# Mutating a minibinder against a ferredoxin domain protein

The target was a (2Fe-2S) ferredoxin domain-containing protein, possibly represented here by a single domain. Its binding site spanned a helical surface, a neighboring strand and nearby loops.

Target sequence: MITVSVCVGSSCHIKGAPQVIEKLQQLIVDYDLWSQVELKGVFCMERCTEGVTIAIDGEVFSAVDARAAEELFRTGVLVPLGLGGSGDDELV

Starting binder, 88 residues: GYSRLEAVVDFFLINFKQFHRYAKKKFGDKIDDEMFKEHGERMAAALRKGTEAMRKAAEEFAEKLEKYGPEFREKFMRFINNVIEIAQ

This is the structural model for those sequences.
């Protein structure tokens, strides 16, 4: 089980948290990972003032937008689950 | 301004939309889209009233999910517990 946390405070919401949440959930559904990945909302991740903050299994990333979220999903979720190593979907 | 409640309601709605899409992917035509939409609206309205109202509305919807198996119901309730937690 990989846990992805997204800061949902009002400051993060204004800076784009809804778009990050939507992108991450779309990826979870599209890759059929609902049983292997849990997306949670959290408050107070220390870095709300610099943009959207997420954590993947406790590693914190700041200033995340939807494009960064997609790349972090690939490196932090798909690769560890063995889905990013084939390269067929990403390299083509 | 933007309030904490508004952020939590939006979090619920975004995730519930994807939960509905996940359900459609897994169970196809057995998913009643109108039922999902109606209960989603009820839960969002209940959340604005308070976490007790939200839990009650969510449990009513969860009963309708039992026919899709216990794992599906359990995943929904874990999501709801997180929504309630961040709503305080």
């Amino acid at each position: 089980m990989i846990t992805v946390s997204v800061c949902v405070g009002s400051s993060c919401h204004i800076k784009g948290a809804p778009q990050v949440i939507e992108k991450l959930q779309q990826l979870i559904v599209d890759y059929d990972l609902w049983s292997q990945v849990e997306l949670k909302g959290v408050f107070c991740m220390e870095r709300c003032t610099e943009g959207v903050t997420i954590a993947i299994d406790g590693e914190v990333f700041s200033a995340v937008d939807a494009r960064a979220a997609e790349e972090l999903f690939r490196t932090g979720v798909l690769v560890p689950l063995g889905l990013g190593g084939s390269g067929d979907d990403e390299l083509v | 301004g933007y309030s904490r409640l508004e952020a939590v309601v939006d979090f619920f709605l975004i995730n519930f939309k994807q939960f509905h899409r996940y359900a459609k992917k897994k169970f196809g035509d057995k998913i009643d889209d109108e039922m999902f939409k109606e209960h989603g609206e009820r839960m969002a309205a209940a959340l604005r009233k308070g976490t007790e109202a939200m839990r009650k509305a969510a449990e009513e919807f969860a009963e309708k999910l039992e026919k899709y198996g216990p794992e599906f119901r359990e995943k929904f309730m874990r999501f709801i517990n997180n929504v309630i937690e961040i709503a305080q």

The binder met this site mainly through helices 1 and 4. Each trial mutated the running best, initially the starting design, and was compared with it. However plausible, all structures and binding effects described here are computed predictions, not measurements.

## Trial 1: I86L

Binder I86, in helix 4, rested against target V8, G41 and F43. Changing it to leucine was predicted to be neutral, so the running best stood. Leucine kept all three contacts and added target V42, suggesting that this patch accepted either branching pattern.

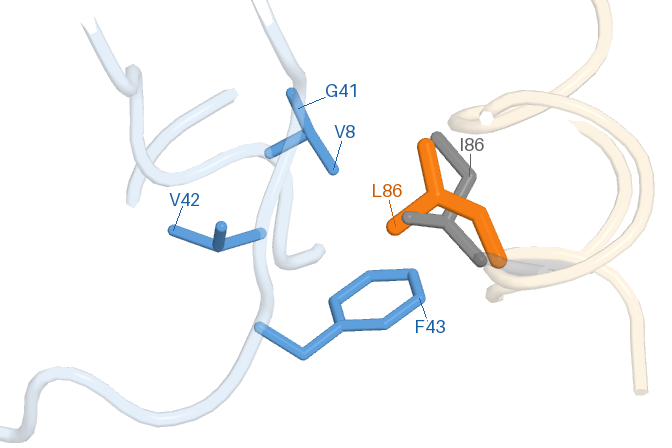
I86L beside target V8, G41, V42 and F43, with the old side chain gray, the new one orange and target residues blue. The close-ups each come from a single predicted structure, whose polar contacts are dashed; the text follows the consensus of the predictions, so the two can differ.

## Trial 2: R4K

In helix 1, binder R4 lay against target F43. With lysine there, the design scored about level with the running best and was not retained. Lysine also met F43, probably because it offers a similarly long, positively charged side chain.

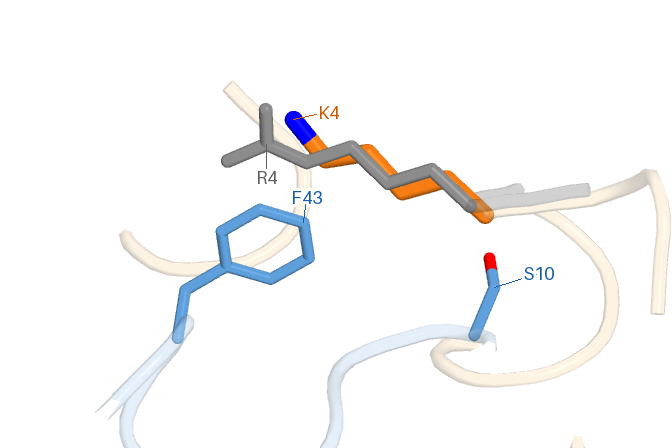
R4K with target S10 and F43.

## Trial 3: I86V

Valine shortened binder I86, the neighbor of target V8, G41 and F43, by one carbon. Predicted affinity was essentially unchanged, and isoleucine stayed. Valine kept V8 and G41 while exchanging F43 for V42, so several aliphatic shapes apparently served equally well.

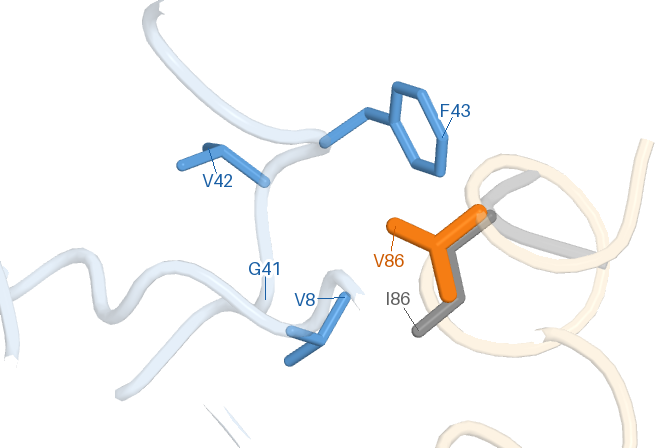
I86V with target V8, G41, V42 and F43.

## Trial 4: I14W

Binder I14, in helix 1, nestled against target P18, I21 and E22. Its replacement by tryptophan was inferior by the score and was dropped. The new ring only grazed P18. Binder A7 also lost its contact with target H13, D10 its hydrogen bond to that histidine, and F11 its contact with target L39. The bulky indole probably fitted poorly between the helices and disturbed their alignment.

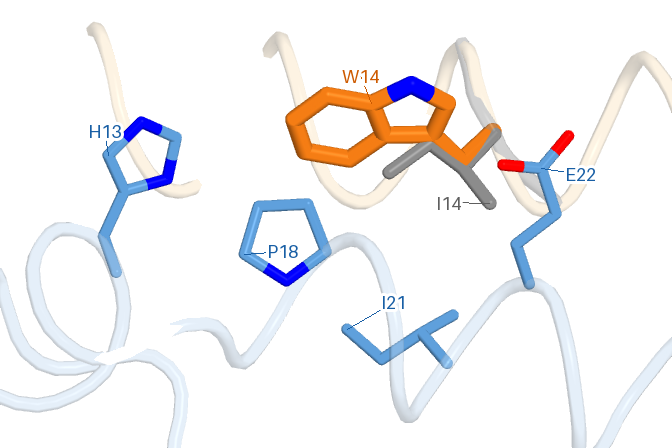
I14W with target H13, P18, I21 and E22.

## Trial 5: Q18R+Y22G

Two helix 1 residues changed together: Q18, which touched target Q25 and Q26, and Y22, which lay against target V29 and W34. The pair scored below the running best and was discarded. Arginine kept only Q25, and glycine made no lasting contact. Binder R21 lost its interactions with target Q26, V29 and D30, although binder K26 and F72 now reached W34. Replacing an aromatic ring with helix-weakening glycine was a plausible cause, but neither mutation was tested alone.

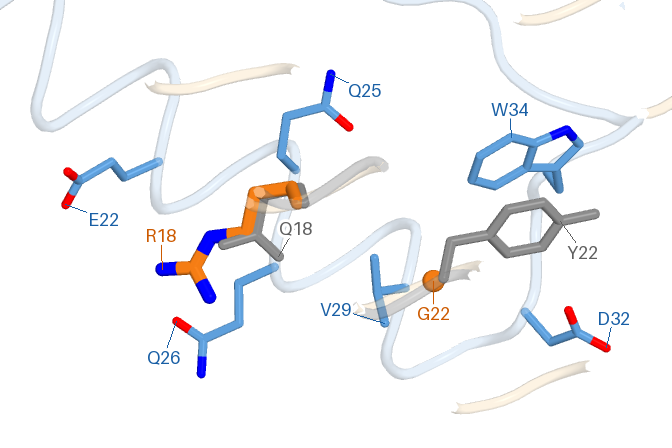
Q18R+Y22G with target residues including Q25, Q26, V29 and W34.

## Trial 6: K49E+G50D

Binder K49, in helix 2, and G50, in the adjoining loop, had no stable target contacts. Making both acidic was predicted to be neutral, and neither mutation was kept. The new residues also stayed off the target, probably too distant for their charge to matter.

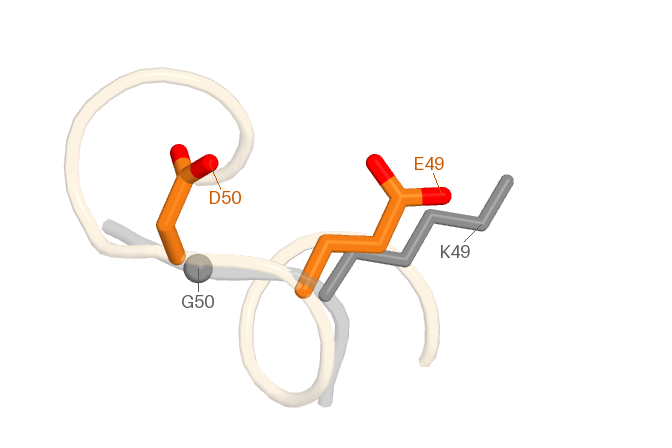
K49E+G50D, with no target residue close enough to draw.

## Trial 7: R48K

Lysine replaced R48, another helix 2 residue without a persistent target partner. The variant scored much like the running best, which remained in place. Lysine found no partner either, consistent with a conservative exchange outside the interface.

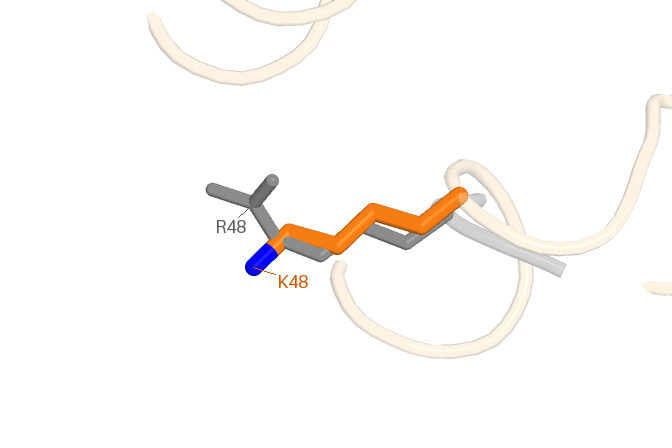
R48K, with no target residue near enough to appear.

## Trial 8: D10P

Binder D10, in helix 1, touched target H13 and hydrogen-bonded to it. Proline left predicted affinity about the same and was not adopted. It still touched H13 but lacked the hydrogen bond, while binder A7 lost H13 and binder F11 lost target V8. Proline also tends to strain helices, and the contacts did not explain this tolerance.

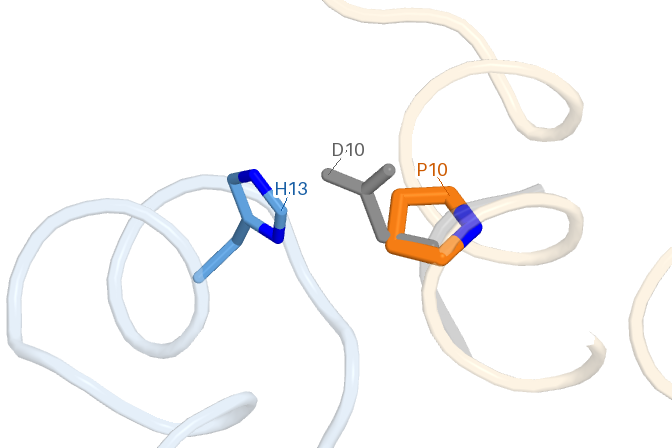
D10P with target H13.

## Trial 9: E71K

This mutation reversed the charge of binder E71, a helix 4 residue with no sustained target contact. The predicted effect was neutral, and glutamate stayed. Lysine did not engage the target either, which probably explained the indifference to charge.

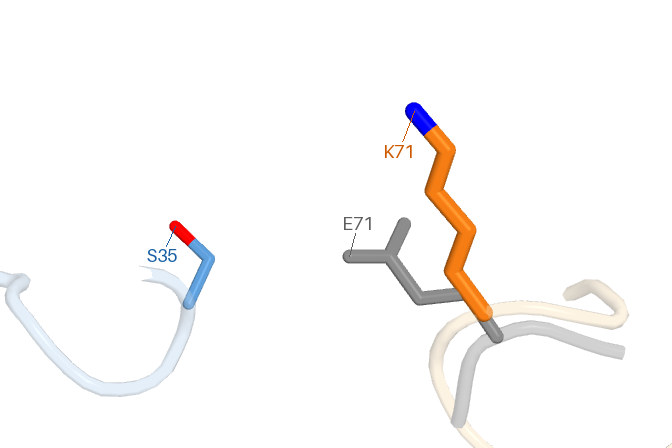
E71K with target S35.

## Trial 10: Y2P

Y2, in the binder's N-terminal loop, lay against target H13 and hydrogen-bonded to it. The proline variant was superior by the score and became the running best. Proline touched both H13 and I14 of the target, and its backbone formed a hydrogen bond to target S10. A compact nonpolar residue may have let the loop settle closer.

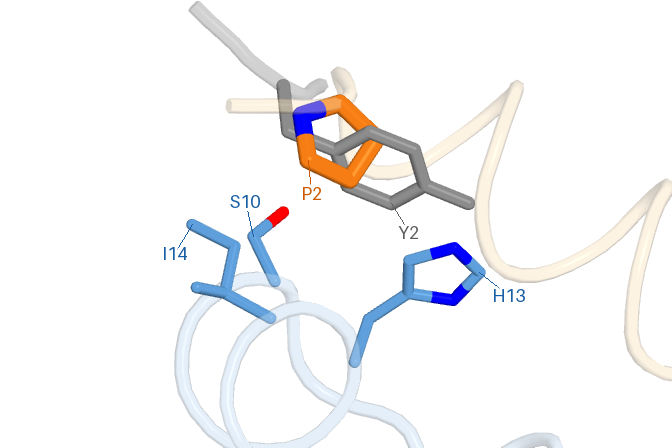
Y2P with target S10, H13 and I14.

## Trial 11: F11Y+K25Y

In helix 1, binder F11 sat among target V8, I21, L39, K40 and G41, while K25 hydrogen-bonded to the backbone of target V29 and D30. Placing tyrosine at both positions was predicted to be deleterious, and the pair was dropped.

Y11 gained a hydrogen bond to the G41 backbone but lost L39. Y25 gave up lysine's hydrogen bonds and leaned on target D32. Binder Q18 and R21 also lost interactions with target Q26, as did binder Y22 with V29. Burying a hydroxyl or losing the lysine's bonds could have been costly, but the trial did not separate them.

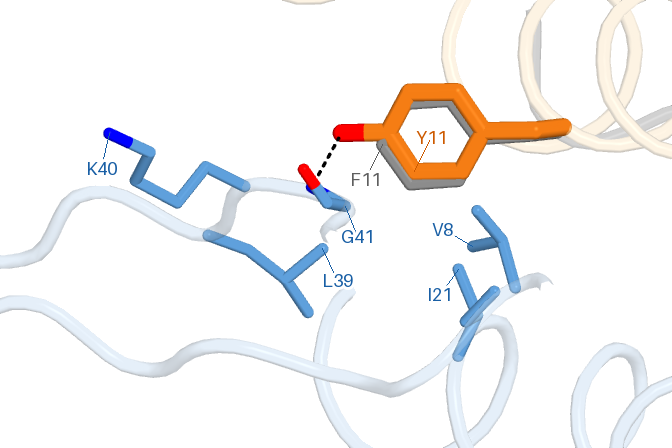
F11Y with target V8, I21, L39, K40 and G41.

## Trial 12: F11L

Here leucine alone replaced binder F11, whose ring bridged target V8, I21 and the strand from L39 to G41. Predicted affinity was far lower, so phenylalanine stayed. Leucine touched target V8, P18 and I21 but none of those three strand residues. Binder I14 lost target I21, and a new hydrogen bond from binder E71 to target S35 did not compensate. Leucine probably lacked the reach and flat surface needed to fill this space.

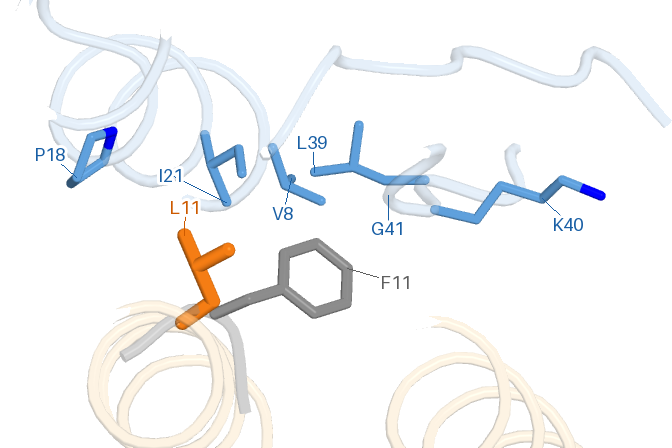
F11L with target V8, P18, I21, L39, K40 and G41.

## Trial 13: Q18A+A44E

Binder Q18, in helix 1, contacted target Q25 and Q26, whereas A44, in helix 2, had no regular target partner. The double mutant scored above the running best and replaced it. A18 retained Q25, and E44 stayed off the interface. Binder R21 lost its hydrogen bond to Q26, and binder Y22 its contact with target V29, so the contacts did not explain the gain. Alanine's preference for helices may have helped, but neither mutation could be credited alone.

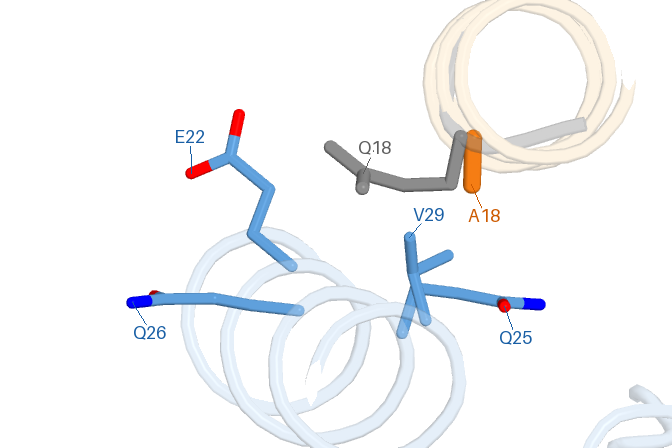
Q18A with target E22, Q25, Q26 and V29.

## Trial 14: R21I+K26R

In helix 1, binder R21 touched target V29 and formed a salt bridge with D30, while K26 had no stable contact in the running best. Mutating both was predicted to be neutral, and neither change was kept. The isoleucine only brushed V29, and the new arginine only brushed target W34. Binder K25 lost its hydrogen bond to D30, while binder F72 gained contact with W34. Either the salt bridge contributed little or other changes offset its loss.

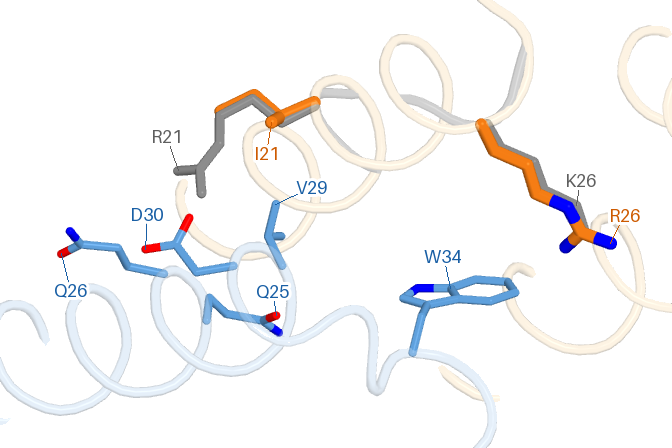
R21I+K26R with target residues including V29, D30 and W34.

## Trial 15: P2I

Binder P2 touched target H13 and I14, with its backbone bonded to target S10. Isoleucine scored about the same, leaving proline in place. It preserved these interactions and also pressed against S10, suggesting that the earlier gain did not require proline's rigid ring.

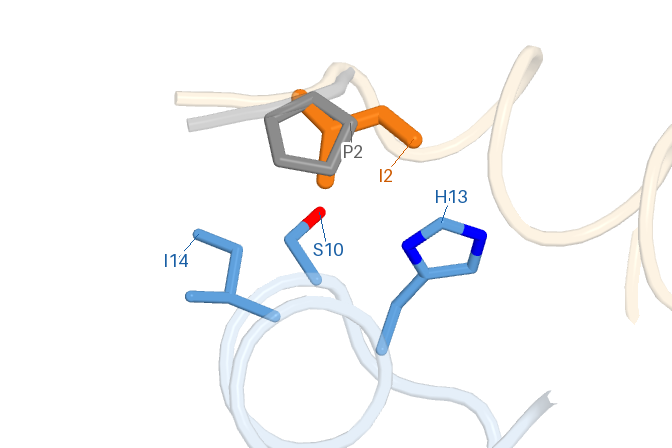
P2I with target S10, H13 and I14.

## Trial 16: K75D

Binder K75, in helix 4, lay against target W34 and hydrogen-bonded to its backbone. With aspartate, predicted affinity was higher, and this design became the running best. D75 still touched W34, bonded to it through the binder backbone, and added a hydrogen bond to target S35.

Binder A18, Y22 and R78 gained contacts with target W34, V29 and M1, respectively. Meanwhile R78 lost its salt bridge to target E38, and binder D10 and I86 lost packing against target H13 and V8. The shorter, acidic side chain may have seated the W34 loop more snugly, outweighing those losses.

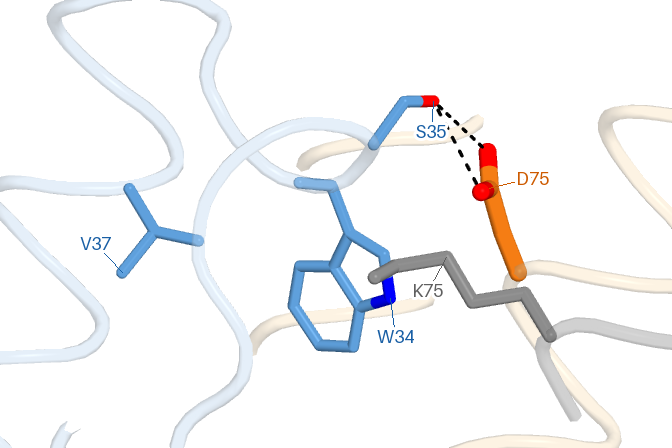
K75D with target W34, S35 and V37.

## Trial 17: R4V

Valine replaced binder R4, which still rested on target F43. The variant was neither superior nor inferior by the score, and arginine stayed. Valine also reached F43, implying that this contact needed neither length nor positive charge.

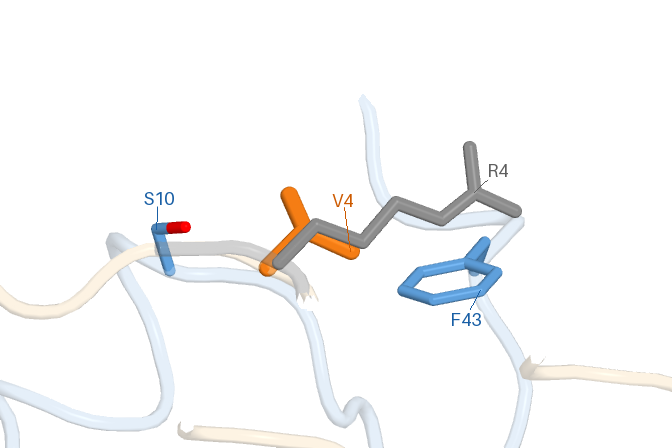
R4V with target S10 and F43.

## Trial 18: R4E

Glutamate reversed the charge of binder R4 beside target F43. The mutation was predicted to be neutral and was not retained. E4 left F43 to touch and hydrogen-bond with target S10. Binder D10 regained packing against target H13, but binder P2 lost its interactions with target S10, H13 and I14. The N-terminal region apparently had alternative arrangements of similar value.

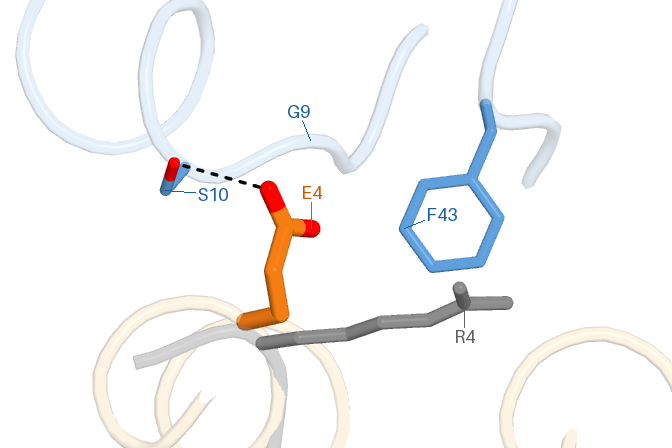
R4E with target G9, S10 and F43.

## The overall best: Y2P+Q18A+A44E+K75D

The design from trial 16 was the overall best. It scored far above the starting design, and its interface was predicted with confidence.

Final sequence: GPSRLEAVVDFFLINFKAFHRYAKKKFGDKIDDEMFKEHGERMEAALRKGTEAMRKAAEEFAEKLEKYGPEFREDFMRFINNVIEIAQ

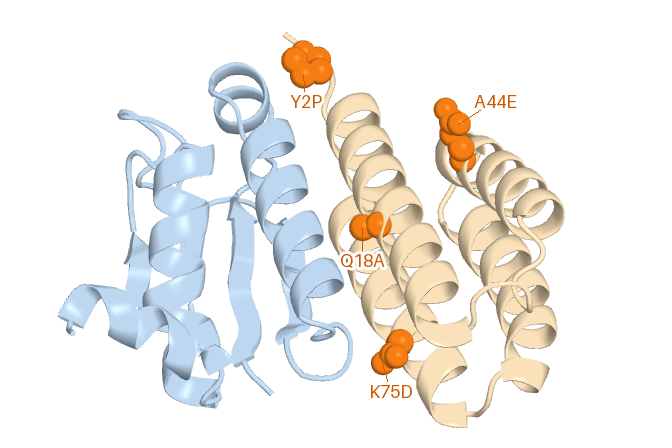
The final complex, with the target pale blue, the binder pale orange and side chains that differ from the start as orange spheres.

## What this target wanted from a binder

The predictions favored a closely fitted hydrophobic center on helix 1: phenylalanine at binder position 11, spanning the target's helix and strand, and isoleucine at 14, against target P18, I21 and E22. Around target W34, the best design placed binder F19, Y22 and F79, with aspartate preferred to lysine at 75. Proline or isoleucine suited position 2, and alanine at 18 was favored together with glutamate at 44.

Binder position 86 tolerated each aliphatic residue tried, position 4 accepted positive, nonpolar and negative side chains, and the changes at 48, 49, 50 and 71 made little difference. The predictions argued most strongly against shrinking F11 to leucine. They also disfavored tryptophan at 14 and the pairs Q18R+Y22G and F11Y+K25Y.